Side-chain replacements in a minibinder against a Collinsella tanakaei protein

The target was the glycosyl transferase family 1 domain-containing protein of Collinsella tanakaei, possibly a single domain of it.

Target sequence: MPYSIVEAFAAGTPVIGTNIGGIPELVIEGETGFICDPDSSPSLTEAIIRGLAAFNDEARYASLQANCRAYVLERCSQGKYMKELTALYKELIDSKKGN

Starting minibinder: GKLFKKNKAQLKYLEKMVEKYKLSKKFKKAFKKAVKKLKKTEDQKKFIRLLAELMADVFLAIVKKMGGKIDHLVFSFPKKNGKLQPNLYASSNQ

The predicted pose of the binder on its target:
């Protein structure tokens, strides 16, 4: 898991990532960031151009930020963990109703 | 020109990275030449491409300086005080 991507996404920050390992699972072209081929200056250049274009479009950048935060919540799910914890609390509350 | 001044923060960031990672004297010479070309570029489309090419060259040179063992490259686009402040993260993941 590339933790630097998780940290960036939690801060609402889109990224450019190489098309290797777990990066394409989080970095989705045009949604959370942009993908480039490893060790390729032309590929990285094109991804940077797409990134700069998106950065200069306020509505587009805001959409990317929201997507980044949503992807972190879904995939690295404290929410899934919190759902389990919430269910436990509900069970504890229900068992004490007979006070 | 006008486009150069608008992007001065990104260019200063790149200059800092060139110095921080002690890129070669040959690379520093090419970097300065590219910056001079950007100063003279008035066409927006051409300016953006030259800037992106320069950014890519700097980042890949850093990866190479770090031993060429980096399979993952992450370049983030944070917006801080209304300004783009790129961060380069590189990792060897195997």
């Amino acid at each position: 898991m590339p933790y630097s991507i998780v940290e960036a996404f939690a801060a609402g920050t889109p990224v450019i990532g190489t098309n290797i390992g777990g990066i394409p699972e989080l970095v989705i072209e045009g949604e959370t960031g942009f993908i480039c081929d490893p060790d390729s200056s032309p590929s990285l250049t094109e991804a940077i151009i797409r990134g700069l274009a998106a950065f200069n479009d306020e509505a587009r950048y805001a959409s990317l930020q929201a997507n980044c935060r949503a992807y972190v919540l879904e995939r690295c799910s404290q929410g899934k963990y919190m759902k389990e914890l919430t269910a436990l609390y509900k069970e504890l509350i229900d068992s004490k109703k007979g006070n | 020109g006008k486009l150069f001044k608008k992007n001065k923060a990104q260019l200063k960031y790149l200059e800092k990275m060139v110095e921080k990672y002690k890129l070669s004297k040959k690379f520093k010479k090419a970097f300065k030449k590219a910056v001079k070309k950007l100063k003279k570029t008035e066409d927006q489309k051409k300016f953006i491409r030259l800037l992106a090419e320069l950014m890519a060259d700097v980042f890949l040179a850093i990866v190479k300086k770090m031993g060429g063992k980096i399979d993952h490259l992450v370049f983030s686009f944070p917006k801080k005080n209304g300004k783009l402040q790129p961060n380069l993260y590189a990792s060897s993941n195997q």

All structures were predicted, and every binding outcome was computed from their interfaces rather than measured.

In the first variant, which carried R49→A and L51→Y in binder helix 3, predicted affinity was essentially unaltered, and the starting design remained the parent. R49 had formed a salt bridge with target E46 and packed against target I49, whereas alanine only grazed target T45 and I49. Tyrosine rested on target L52, as leucine had. The salt bridge therefore appeared dispensable, at least alongside this tyrosine.

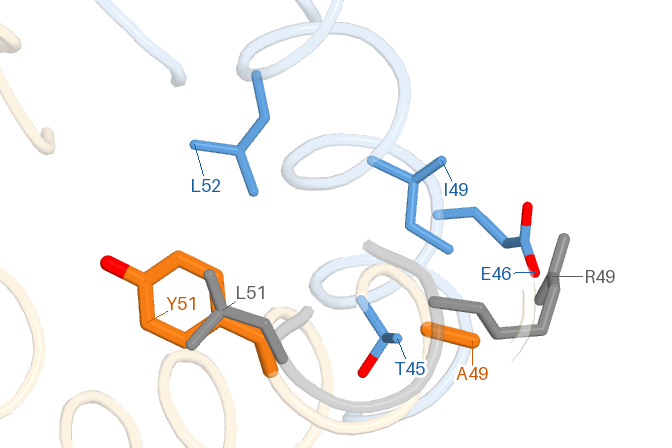
R49→A and L51→Y near target T45, E46, I49 and L52, with old side chains in gray, new ones in orange and target residues in blue. Only one of the repeated predictions is pictured each time, with dashes for its possible hydrogen bonds; the text goes by what most predictions agree on, which may be fewer bonds.

The effect of A52→T in helix 3, together with K83→R in a loop, was weaker predicted binding, so neither was kept. Threonine retained the alanine's contacts with target I48 and I49 and also reached T45, but binder L73 lost its backbone-to-backbone hydrogen bond with target T18. Position 83 had no stable contact before or after. A branched, polar side chain may have fitted poorly against the two isoleucines, disturbing the binder's seating.

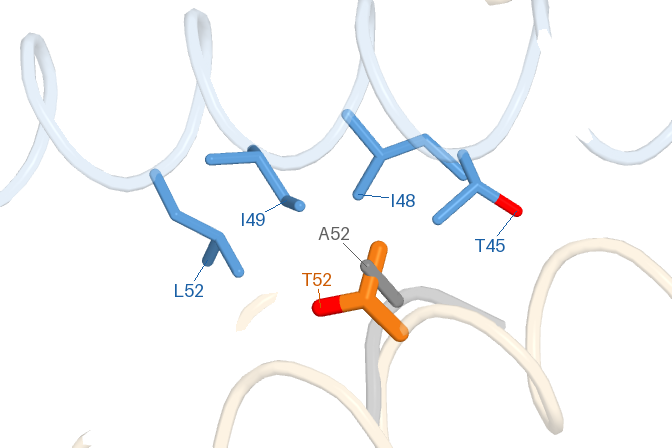
A52→T beside target T45, I48, I49 and L52.

When the loop replacements K79→R and Y89→L were introduced, the modelled complex was tighter, and this variant became the parent. Arginine preserved the lysine's packing and backbone hydrogen bond with target Y61, adding a salt bridge to target E58 and a hydrogen bond to the backbone of target F55. Leucine touched hydrophobic target I5 as well as S4, the tyrosine's partner. Either the reach of arginine or the fit of leucine could have accounted for the gain.

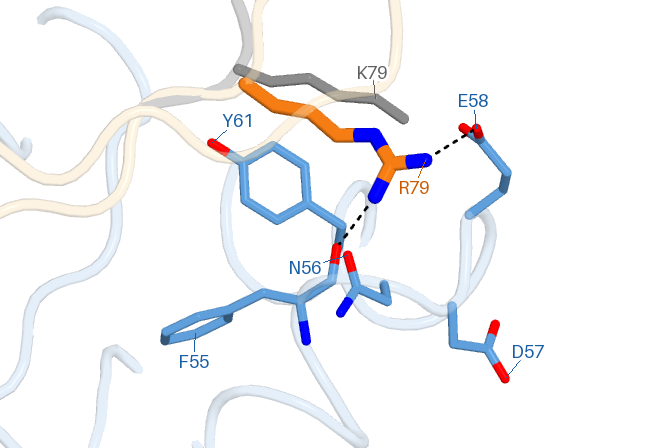
K79→R with target F55, E58 and Y61.

D71→S with H72→Y, in the loop before binder strand 1, was predicted to make a looser binder than the parent and was not retained. D71 had touched target P38 and made a backbone hydrogen bond to target T18; serine lost that bond and only brushed target I20 and P38. Tyrosine extended the histidine's packing on I20 to target I23, evidently without a net benefit.

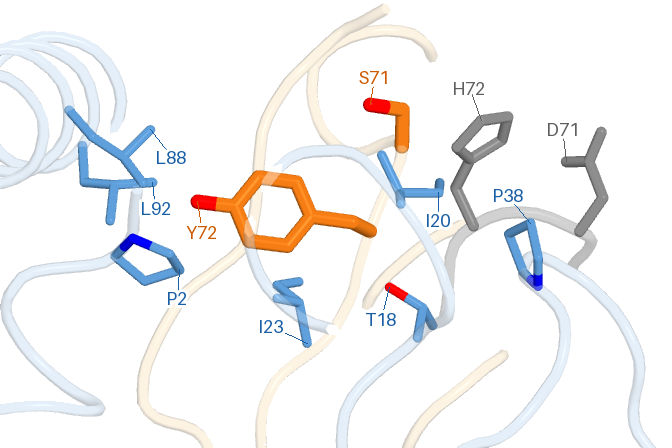
D71→S and H72→Y near target T18, I20, I23 and P38.

Pairing D71→S with P78→G, in the loop after strand 1, left predicted binding about as it was, and the parent stood. Here serine made backbone hydrogen bonds to target T18 and D39. Glycine gave up most of the proline's packing on target T13, while neighboring binder F77 shifted from target F55 toward G51 and L52. Since serine was tolerated here, H72→Y became the likelier cause of the preceding loss.

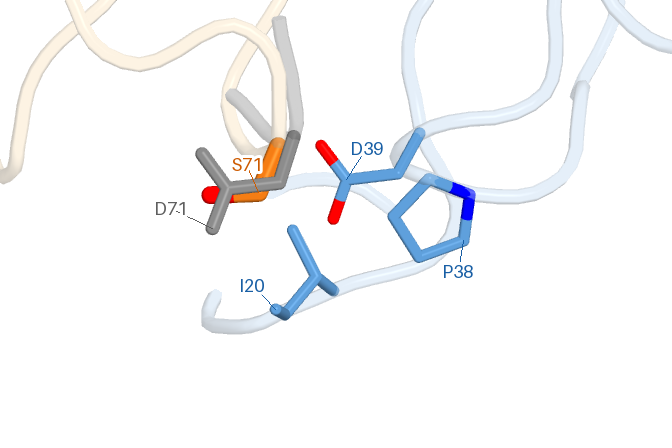
D71→S beside target I20, P38 and D39.

Predicted affinity was compromised by F59→I in helix 3 combined with P78→A, and both were discarded. F59 had packed against target I48, but the shorter isoleucine met target L44 instead. Alanine, like glycine before it, made only glancing contact with target T13 and Y61. The earlier tolerance of glycine suggested that losing the aromatic ring at 59 mattered more than losing the proline.

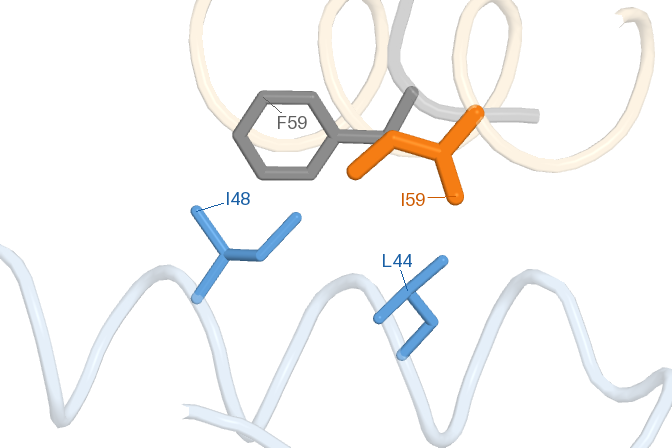
F59→I beside target L44 and I48.

The effect of R49→E with the strand 1 replacement F75→S was much weaker predicted binding, and the parent was retained. Glutamate packed on target I49 but replaced the salt bridge to target E46 with a like charge. Serine preserved the backbone pairing of position 75 with target I16. Because removing the salt bridge had been tolerated, charge repulsion or the loss of a large hydrophobic side chain from the strand seemed more plausible causes.

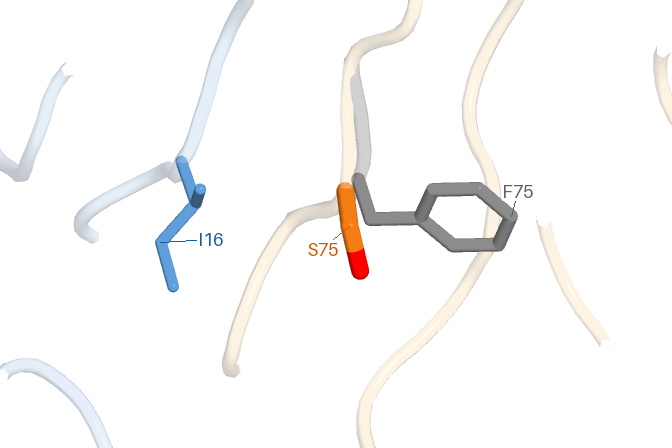
F75→S opposite target I16.

With A52→T and L89→R introduced together, the modelled complex was far weaker, and the variant was set aside. Threonine again touched target T45, I48 and I49, while arginine lost the leucine's hold on target S4 and I5. The binder shifted, and its L51 and M55 came away from target L52. The loss was larger than with the earlier threonine variant, suggesting that a charged side chain at 89 suited the surface around I5 poorly.

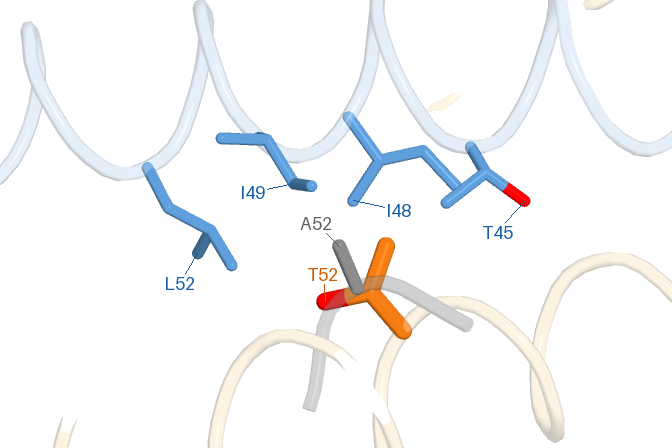
A52→T among target T45, I48, I49 and L52.

R49→S with L51→Y was predicted to make the binder neither tighter nor looser, leaving the parent unchanged. Serine gave up the salt bridge to target E46 and lay only lightly against target T45 and I49, and tyrosine again took over the leucine's contact with target L52. This echoed the first variant and supported the view that a small neutral residue could serve at 49.

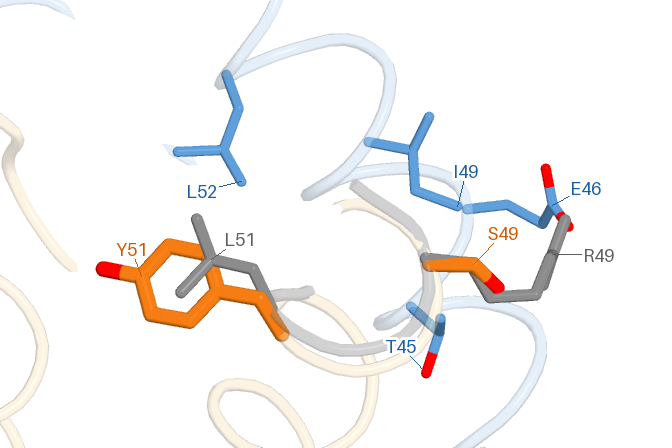
R49→S and L51→Y near target T45, E46, I49 and L52.

Combining A52→R with D71→F sharply reduced predicted binding, and neither was carried forward. The complex could not be modelled with confidence, so no new contacts could be assigned. In the parent, A52 sat against target I48 and I49, and D71 lay by target T18 and P38. A long, charged arginine probably could not be accommodated at the alanine's site, although the bulky phenylalanine may also have interfered.

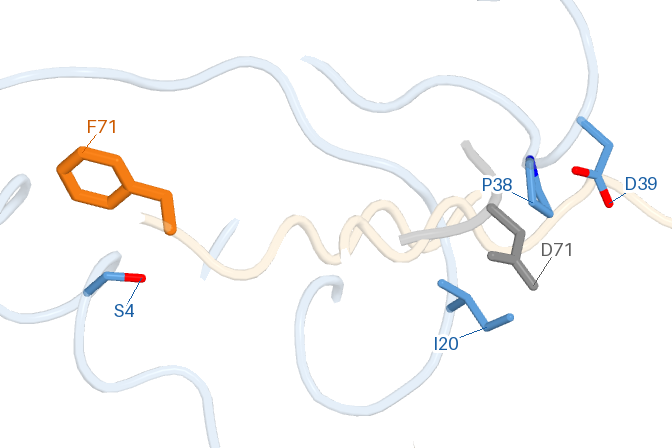
D71→F near target I20, P38 and D39, with the variant overlaid on the parent's pose.

Predicted affinity for F59→L with H72→M was lower, and the parent was kept. Leucine scarcely reached target I48, on which phenylalanine had packed, and binder L51 lost contact with target L52. Methionine packed against target I20 much as histidine had. As with isoleucine, a smaller aliphatic residue at 59 seemed an inadequate substitute for the ring, though a cost at 72 could not be excluded.

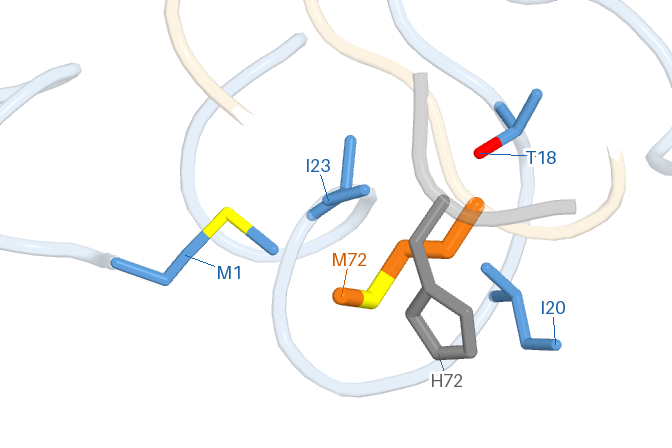
H72→M beside target M1, T18, I20 and I23.

The effect of I70→L in the loop and V74→A in strand 1 was stronger predicted binding, and this variant became the parent. Leucine lost the isoleucine's contact with target D39. Valine had packed against target I5, V15 and I23, whereas alanine only skimmed V15, I16, G17 and I23. Meanwhile, binder L89 gained contact with target V15. The smaller residue may have let the strand and L89 settle more comfortably, but the contacts did not clearly explain the gain.

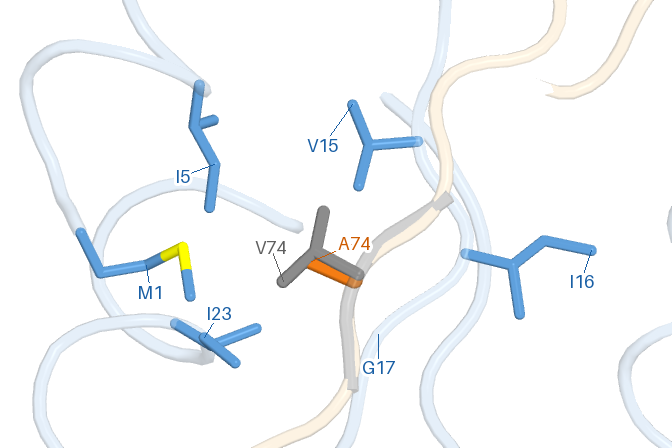
V74→A near target I5, V15, I16, G17 and I23.

When the loop replacements L84→S and S91→T were introduced, the modelled complex was much weaker, and both were dropped. Serine still touched target F55, but offered its ring far less hydrophobic surface than leucine. Threonine packed on target S4, whereas S91 had only brushed target M1. Elsewhere, binder F59 left target I48, binder H72 left target I20, and binder L73 lost a hydrogen bond to target T18, suggesting a disturbance well beyond the replaced residues.

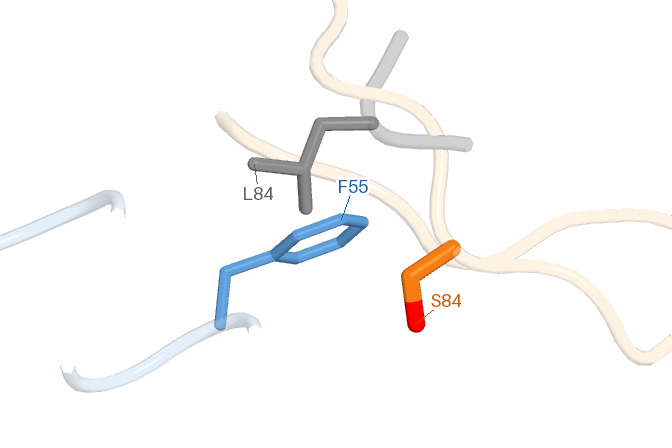
L84→S beside target F55, with the parent overlaid on the variant's pose.

A52→N with F75→L was predicted to produce a far looser binder and was not adopted. Asparagine still met target I48 and I49, and leucine maintained the backbone pairing with target I16. However, binder I48, L51 and F59 lost their respective contacts with target I49, L52 and I48. A larger polar residue at 52 may have pushed helix 3 away, though the loss of the aromatic ring at 75 could also have contributed.

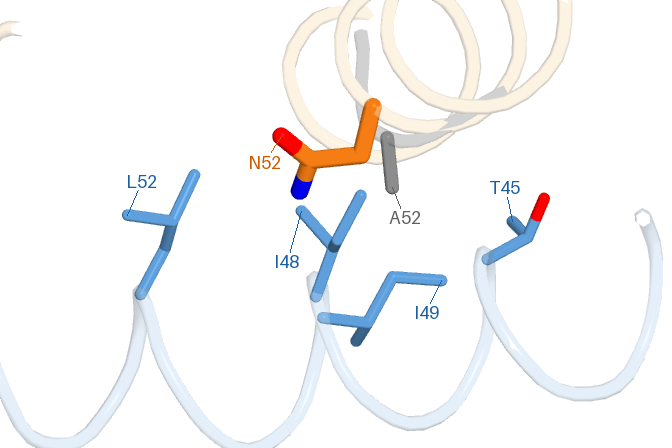
A52→N beside target T45, I48, I49 and L52.

L89→Y together with S91→P greatly reduced predicted binding, so the parent stood. Leucine had packed against target S4, I5 and V15; the restored tyrosine reached S4 and A8, missing both branched hydrophobic residues. Proline made no lasting contact and may have constrained the loop. The result was consistent with a preference for leucine at 89, but both replacements of S91 had also accompanied large losses.

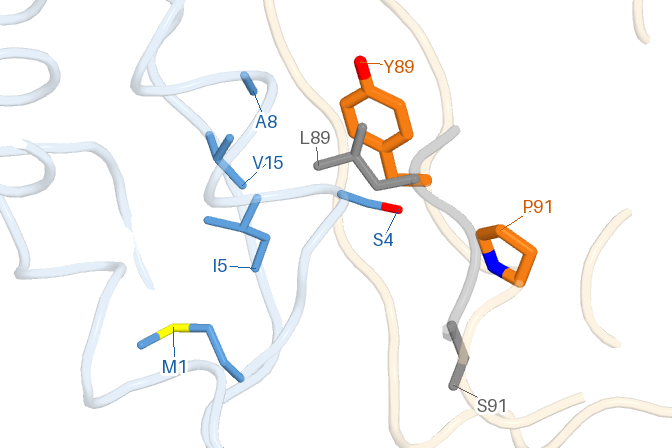
L89→Y and S91→P near target M1, S4, I5, A8 and V15.

Predicted affinity was largely unaltered by E53→S in helix 3 with F75→Y, and the parent was not replaced. Serine lost most of the glutamate's packing on target T45. Tyrosine kept the backbone pairing with target I16 and added contact with target I48, perhaps offsetting the helix 3 contacts lost at target I49 and L52. Unlike serine and leucine at 75, it preserved an aromatic ring.

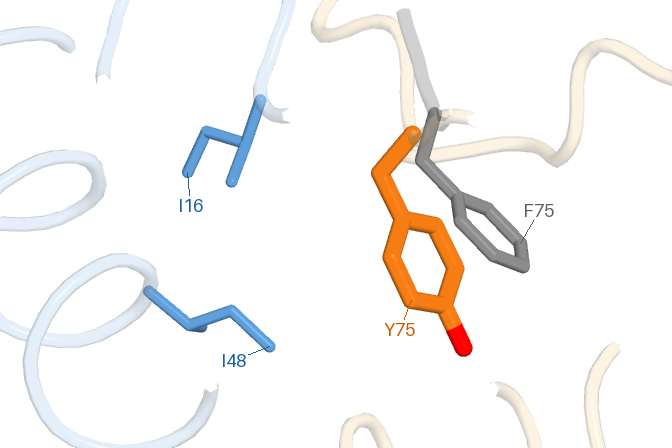
F75→Y with target I16 and I48.

The best design overall carried I70→L, V74→A, K79→R and Y89→L. It had a confidently modelled interface and was predicted to bind far better than the starting design.

Final minibinder: GKLFKKNKAQLKYLEKMVEKYKLSKKFKKAFKKAVKKLKKTEDQKKFIRLLAELMADVFLAIVKKMGGKLDHLAFSFPRKNGKLQPNLLASSNQ

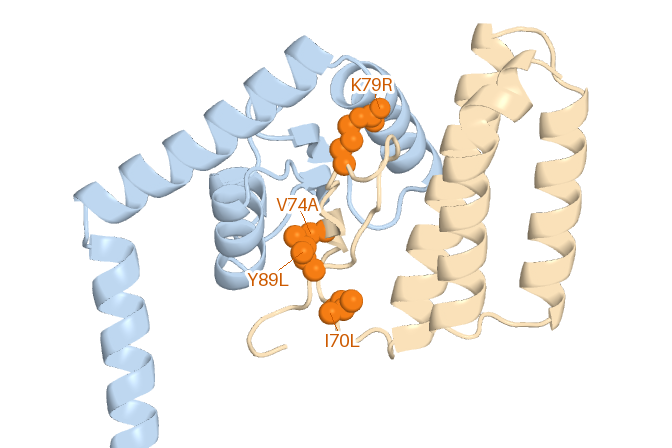
The final complex, with the target in pale blue, the binder in pale orange and side chains that differ from the start as orange spheres.

Because replacements came in pairs, preferences at single positions remained inferences. The predictions favored a binder whose helix 3 laid hydrophobic side chains across target L44, I48, I49 and L52, with a small alanine at 52 and phenylalanine at 59. Alongside it, the backbones of binder L73, F75 and F77 paired with target T18, I16 and P14, and the favored strand had an aromatic residue at 75 and alanine at 74, the latter accompanied by L70. In the loops, the predictions favored H72 by target I20, L84 on target F55, L89 against target I5 and V15, and R79 by target Y61, although its salt bridge to target E58 did not persist in the final model.

Small neutral residues were tolerated at binder positions 49, 53 and 71, as were glycine at 78 and tyrosine at 51. The predictions argued against larger or polar residues at 52, aliphatic residues at 59, non-aromatic residues at 75, and arginine or tyrosine at 89. More tentatively, they disfavored an acid at 49, serine at 84, and replacement of H72 or S91.